The target is a DUF4296 domain-containing protein from a Bacteroidales bacterium. The site is a mostly helical surface with a short stretch of loop, where hydrophobic side chains lie among charged and polar ones.

Target sequence: MESKNRLVIVFFVVVTLLFSCNKKQKEIPAEIIQKDSMVNIIVDLHLADAILLNPLTQSKISDISSNRLYKTVLDKYNITRERFNKSIDYYAETPAVLDSIYDKVIEQLSLIESKGYNDSLQIK

The binder is a nanobody, which starts as: EVQLVESGGGLVQAGESLRLSCAASGSILRIYVMGWYRQPPGKQREGVAAINSAGTTNYAESVKGRFAISKANAKNTVYLQMNSLRPEDTAVYYCKVYRLGLQYWGQGTQVTVSS

Structure prediction before any mutation:
Amino acid sequence: MESKNRLVIVFFVVVTLLFSCNKKQKEIPAEIIQKDSMVNIIVDLHLADAILLNPLTQSKISDISSNRLYKTVLDKYNITRERFNKSIDYYAETPAVLDSIYDKVIEQLSLIESKGYNDSLQIK
Amino acid sequence: EVQLVESGGGLVQAGESLRLSCAASGSILRIYVMGWYRQPPGKQREGVAAINSAGTTNYAESVKGRFAISKANAKNTVYLQMNSLRPEDTAVYYCKVYRLGLQYWGQGTQVTVSS
């Protein structure tokens, strides 16, 4: 029956495609932050950047206030600045990989901005 | 490493306009937000305006309605259009970027508004 040969061919093609997909991902060192976590962390760090540069929230910003805000972001993810910096350096060795992380970061920042409506324009 | 270069400062009369530019170069990491600060003579540095990559702007109350920040998307360049200038706007104007917990400042450009 022709259906048995088509099922075997389809199964073989599906298995081959799965192996090809798995070849895209290399194991990363344990101390390096995973890509999906990097996206979330970088988004929150950029939101902190925006807070610190907003003239209406920054009447007398000091380096201590800046460090505290960034530390709050890193503590949310239970990571050190050192581990974050090492992870950035790791992904930057392959610029296309870092670009793909940043494409997702920009996508999420754009979504956050659209959900904020004009709230970023309404100063507290 | 980000490098910031300001230009467009100078001496003008009260009521006139100036346009400042700030170009960012160097790092391959993208800049989400850029801003302008100023330091008046004998005073602390203060925030003036900020813009993000989505085009959202924020202003200090003292310049709202007179100053406009904009960006040139293709160049990592921001502009500060300063209209209806007053003697109290006299300051050194600095461009600033925060990038993932690091601060980058330009060299500053002098703006002097005479009465």

Every structure and every effect on binding here comes from a computational prediction, not a measurement. Numbering runs sequentially along each chain and follows no antibody scheme.

The first design makes R30Q in CDR1, where the binder's arginine rests against target Y102 and forms a salt bridge with D103. The predicted effect is negative, and the variant has no reliable binding pose. Glutamine is polar but uncharged, so losing the salt bridge is the likely cost.

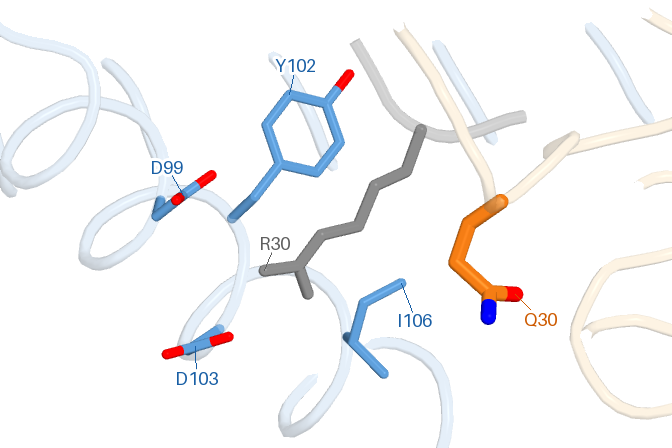
R30Q laid onto the earlier pose, with the old side chain gray, the new one orange, and target D99, Y102, D103 and I106 blue. Here and below, any dashes link polar atoms that lie close in one sampled model; the discussion ignores those that don't recur across predictions.

Again from the starting sequence, Y32K replaces a CDR1 tyrosine that lies against target H46 and L109. This has a negative predicted effect. The complex cannot be modelled with confidence, but a flexible, charged lysine is plausibly a poor substitute for a ring next to a leucine.

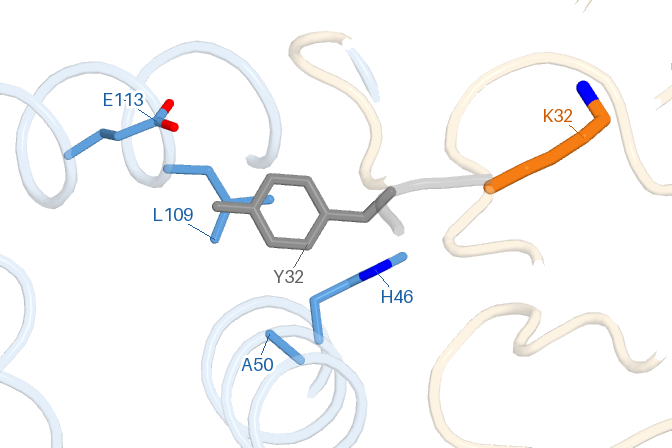
Y32K, shown with target H46, A50, L109 and E113.

In CDR3, G101M adds a side chain to a glycine that only grazes target D49, Y70 and R81. The predicted effect is strongly positive, and this design becomes the running best. M101 nestles among target L45, Y70, L74, R81 and F84, apparently filling a largely hydrophobic pocket that glycine leaves empty. Nearby, binder Y98 picks up target S66, while binder L100 trades target L45 for I88 and loses its backbone hydrogen bond to D49. Binder V33 also slips off target A50.

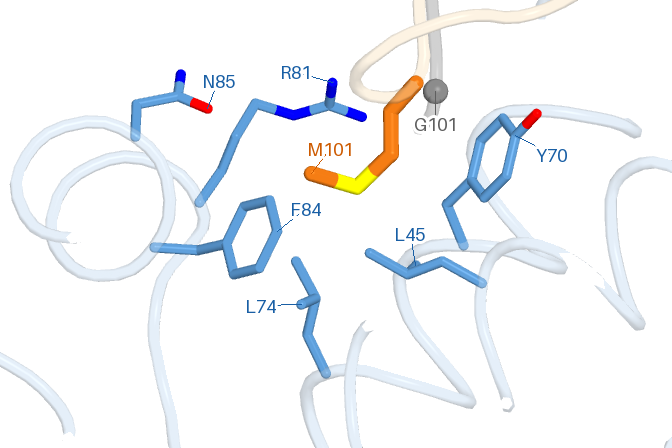
G101M, shown with target L45, Y70, L74, R81 and F84.

With M101 in place, Y32D swaps out a tyrosine that touches target H46 and L109 and now also hydrogen-bonds to E113. The result is a large negative predicted effect, with no dependable pose. Aspartate lacks the ring and would put a negative charge near the acidic E113, and both may contribute.

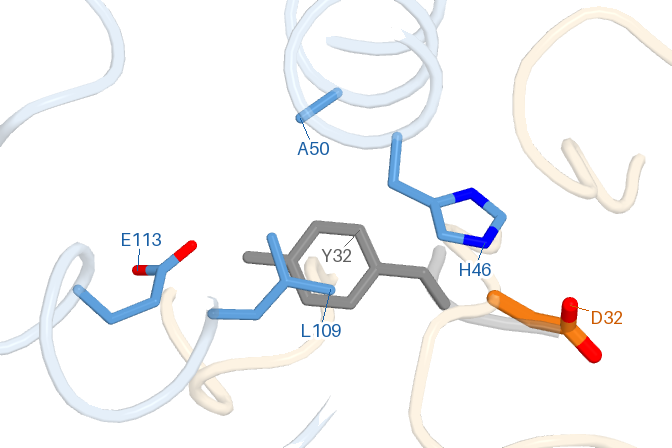
Y32D laid onto the earlier pose, with target H46, A50, L109 and E113.

M101L changes the CDR3 methionine that sits among target L45, Y70, L74, R81 and F84. Its predicted effect is strongly negative, and the binder can no longer be placed reliably. Since leucine is also hydrophobic, shape is the probable issue: methionine is longer, unbranched and better able to bend into a pocket.

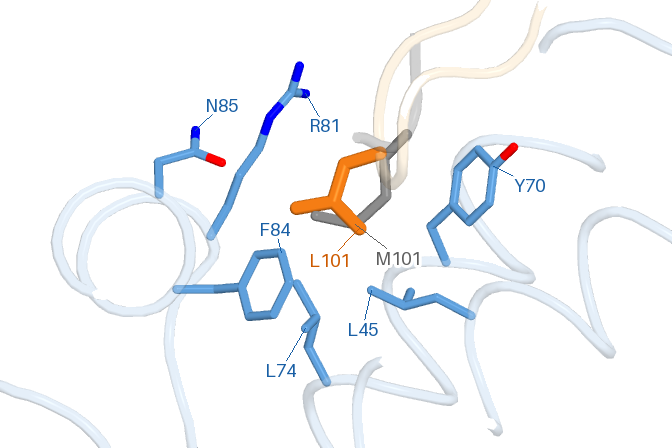
M101L, shown with target L45, Y70, L74, R81 and F84.

Next door, L100V shortens a leucine in contact with target F84 and I88. Here the predicted effect is large and negative. No trustworthy pose emerges, but valine, which branches close to the backbone, may fail to reach those hydrophobic partners or may alter the shape of the loop.

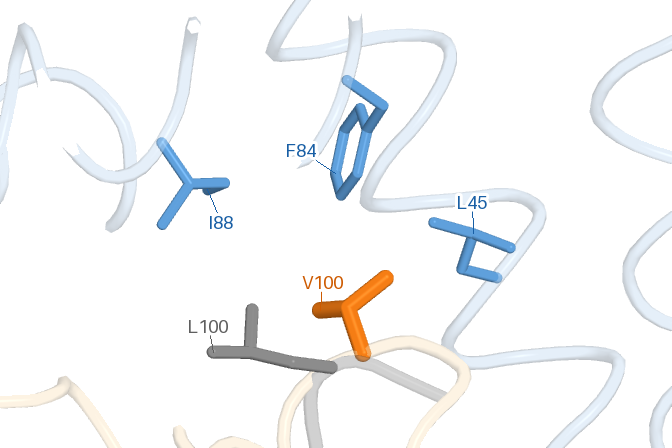
L100V, shown with target L45, F84 and I88.

Over in CDR2, A54V enlarges an alanine that leans on target E113. The predicted effect is positive, making G101M+A54V the running best. Valine keeps the E113 contact and extends to target I106 and L109, so the gain probably comes from covering more of the helix's hydrophobic face. CDR1 shifts as well. Binder R30 gains a hydrogen bond to the backbone of target D99, and binder I31 meets target H46 and Y102. Meanwhile binder I28 and L29 leave target L98, and L29 also leaves Y102.

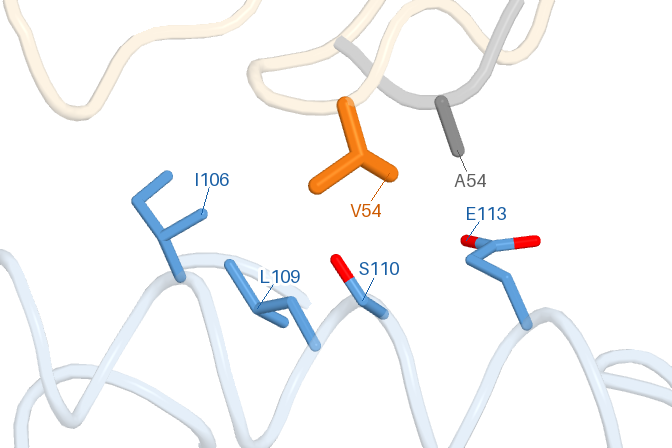
A54V, shown with target I106, L109, S110 and E113.

On that background, N52I replaces a CDR2 asparagine that hydrogen-bonds to target E113. The predicted effect comes out strongly negative. Isoleucine touches target A50 and E113 but offers the carboxylate no hydrogen bond, a likely penalty. Binder L29 and L100 gain contacts with target Y102 and I88, respectively. However, the backbones of binder L100 and M101, both hydrogen-bonded to target D49 in the running best, lose those bonds.

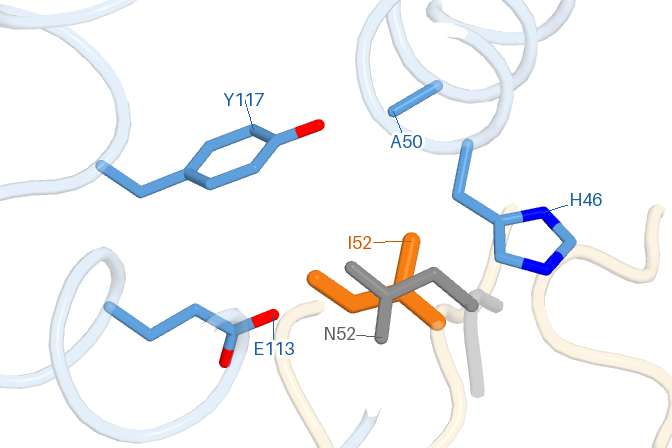
N52I, shown with target H46, A50, E113 and Y117.

S53H puts a ring on the neighboring CDR2 position, where serine makes only glancing contact with target H46, I106 and L109. A strongly negative effect is predicted. Histidine does press against all three, and binder L29 gains target Y102, but binder V54 loses target L109 and binder L100 loses target I42. The ring may be crowding its neighbors out of a better fit, so extra contact at one position need not help the whole interface.

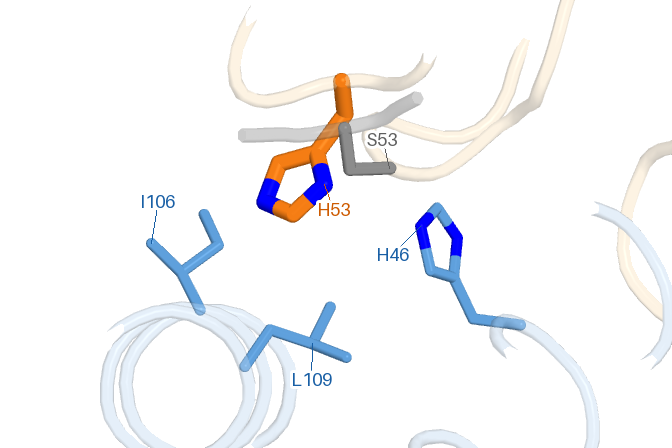
S53H, shown with target H46, I106 and L109.

Y32R returns to the CDR1 tyrosine, which in the running best only brushes target H46. The predicted effect is strongly negative, and the pose becomes uncertain. So light a contact does not explain so large a drop. Perhaps the tyrosine supports the loop's shape, or charge is poorly tolerated here, which would also fit lysine and aspartate.

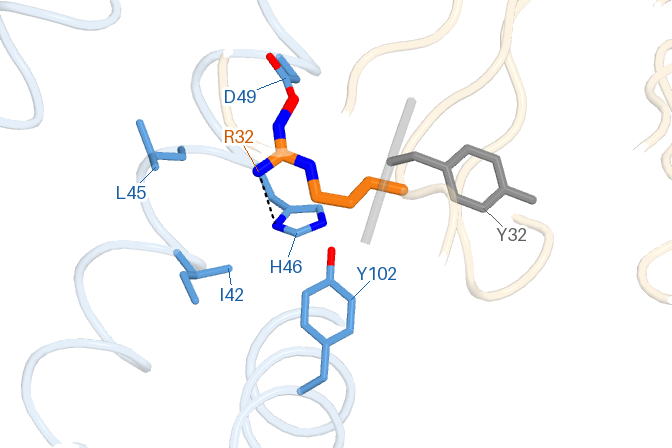
Y32R, shown with target I42, L45, H46, D49 and Y102.

Y32H replaces the same tyrosine, with its faint contact to target H46. The predicted effect is about neutral, and the running best keeps tyrosine. Histidine skims H46 in much the same way. Taken together, the substitutions at this position suggest that a flat, mostly uncharged ring is acceptable where a full charge of either sign is not.

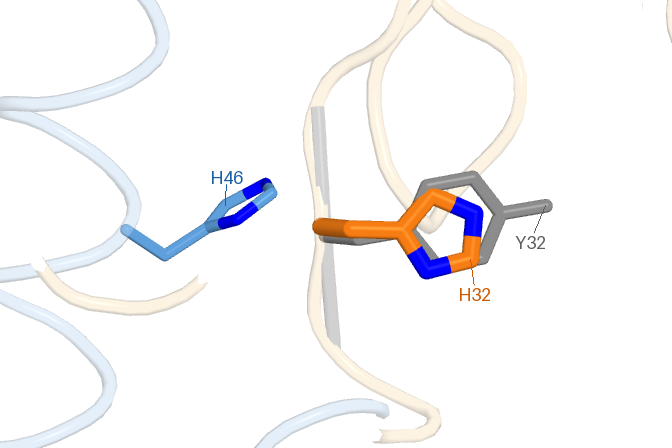
Y32H, shown with target H46.

Also in CDR1, I31T alters an isoleucine tucked against target H46, Y102, V105 and I106. This carries a large negative predicted effect. Threonine retains Y102, V105 and I106 but loses H46, and the hydrogen bond from the binder's M101 backbone to target D49 disappears. A smaller side chain bearing a hydroxyl is probably a poor match for this mainly nonpolar patch.

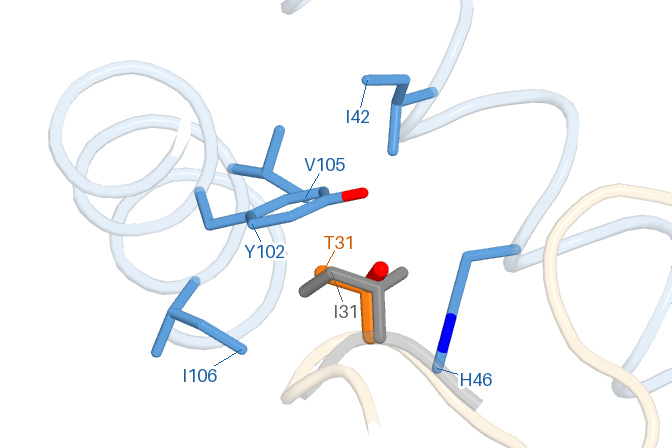
I31T, shown with target I42, H46, Y102, V105 and I106.

N58T changes a CDR2 asparagine that rests on N54 in the target's loop. Predicted binding is essentially unchanged, and the mutation is not carried forward. Threonine touches target P55 instead, so one loop contact seems to stand in for another.

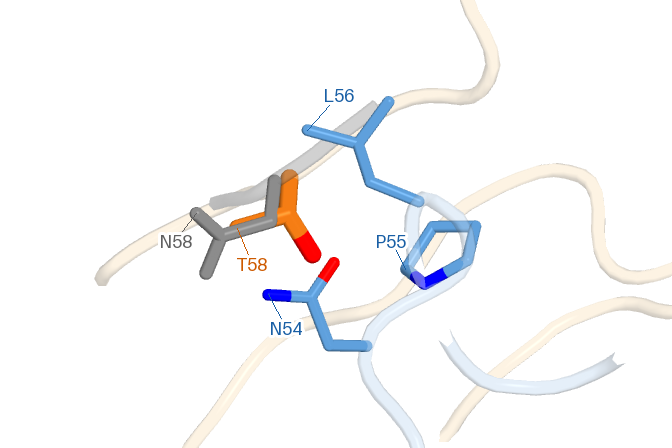
N58T, shown with target N54, P55 and L56.

Back in CDR3, L100K replaces a leucine whose side chain now meets target I42 and F84 and whose backbone hydrogen-bonds to D49. The predicted effect is strongly negative, with no well-defined complex. Lysine has the length that valine lacks, but it would bring a charge into hydrophobic surroundings. The position seems to need both reach and a nonpolar tip.

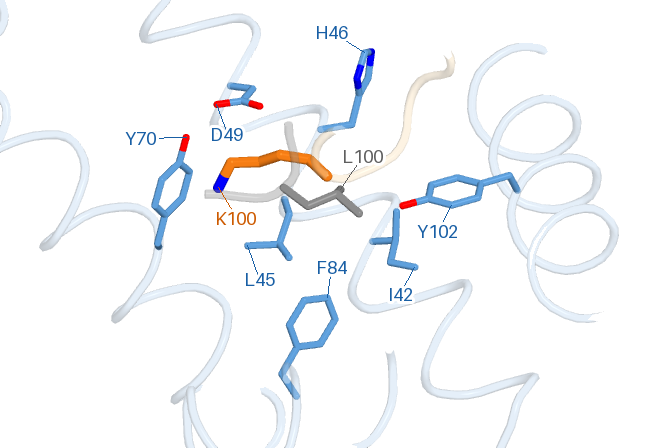
L100K, shown with target I42, L45, H46, D49 and F84.

R30L removes the CDR1 arginine, which by now forms salt bridges with target D99 and D103, hydrogen-bonds to the D99 backbone and lies along Y102. The effect on predicted binding is large and negative, and the binder's placement is unreliable. Leucine could supply nonpolar contact but none of the polar bonds. As glutamine also fares poorly, the positive charge is probably what matters.

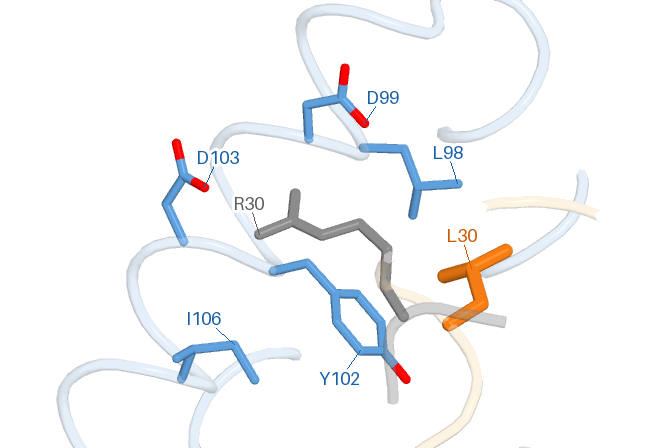
R30L, shown with target L98, D99, Y102, D103 and I106.

V33L lengthens a CDR1 valine seated against target D49, A50 and L53. Its predicted effect is strongly negative. Leucine holds D49 and L53 but loses A50, and contacts shift along the loop. Binder L29 gains target L98, and binder Y32 gains target H46 and I106. In exchange, binder R30 loses its salt bridge to target D99, and binder I31 comes away from target H46 and Y102. The extra bulk likely pushes CDR1 out of its preferred position.

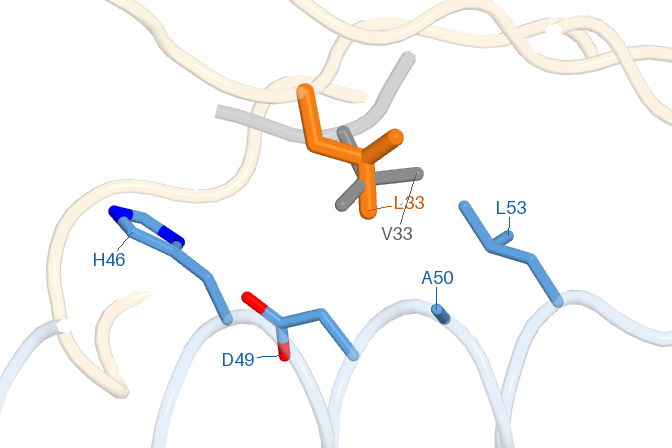
V33L, shown with target H46, D49, A50 and L53.

Y98A trims a CDR3 tyrosine that contacts target D49, L52 and L53. The predicted effect is positive, and the mutation joins the running best. Alanine still touches D49 and L53, giving up L52, and the binder's framework Y37 loses target L53. Elsewhere, binder L29 regains target Y102, and binder S53 settles against target H46 and forms a backbone hydrogen bond to it. Removing the large ring may let the other loops sit more closely.

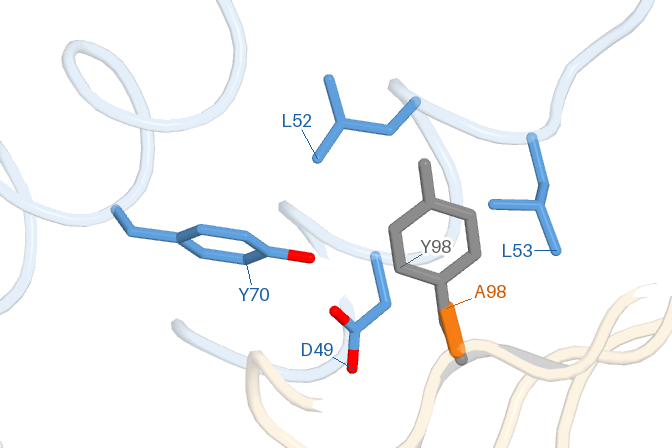
Y98A, shown with target D49, L52, L53 and Y70.

The best design overall is A54V+Y98A+G101M. Relative to the start, its predicted effect is strongly positive, and its interface is modelled with confidence.

Final sequence: EVQLVESGGGLVQAGESLRLSCAASGSILRIYVMGWYRQPPGKQREGVAAINSVGTTNYAESVKGRFAISKANAKNTVYLQMNSLRPEDTAVYYCKVARLMLQYWGQGTQVTVSS

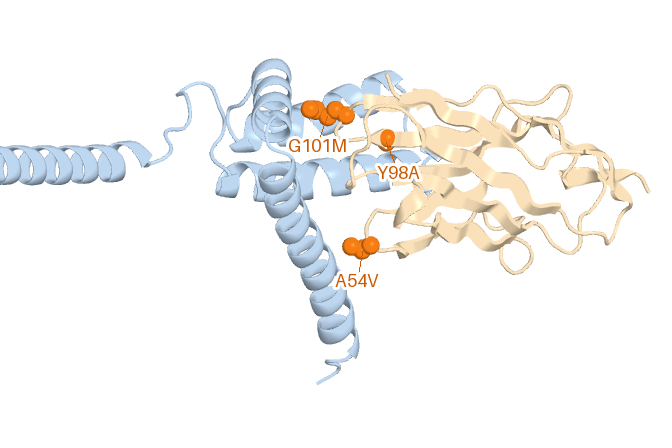
The whole final complex, with the target pale blue, the binder pale orange, and the side chains changed by A54V+Y98A+G101M as orange spheres.

For this target, the predictions favor well-fitted hydrophobic side chains on two patches. In CDR3, that means methionine at 101 for the pocket formed by target L45, Y70, L74, R81 and F84, with leucine at 100 against target I42 and F84. Along the target helix carrying Y102, V105, I106 and L109, it means isoleucine at binder position 31 and valine at 54. The target's acidic residues are best met by polar partners: binder R30 for D99 and D103, binder N52 and T56 for E113, and the CDR3 backbone for D49.

The predictions also favor compact residues at binder positions 33, 53 and 98 (valine, serine and alanine) and tyrosine or histidine at 32, while 58 accepts either asparagine or threonine. They disfavor charge at 32 or 100, loss of the charge at 30 or the hydrogen bond at 52, added bulk at 33 or 53, and even modest-looking swaps such as threonine at 31, valine at 100 or leucine at 101.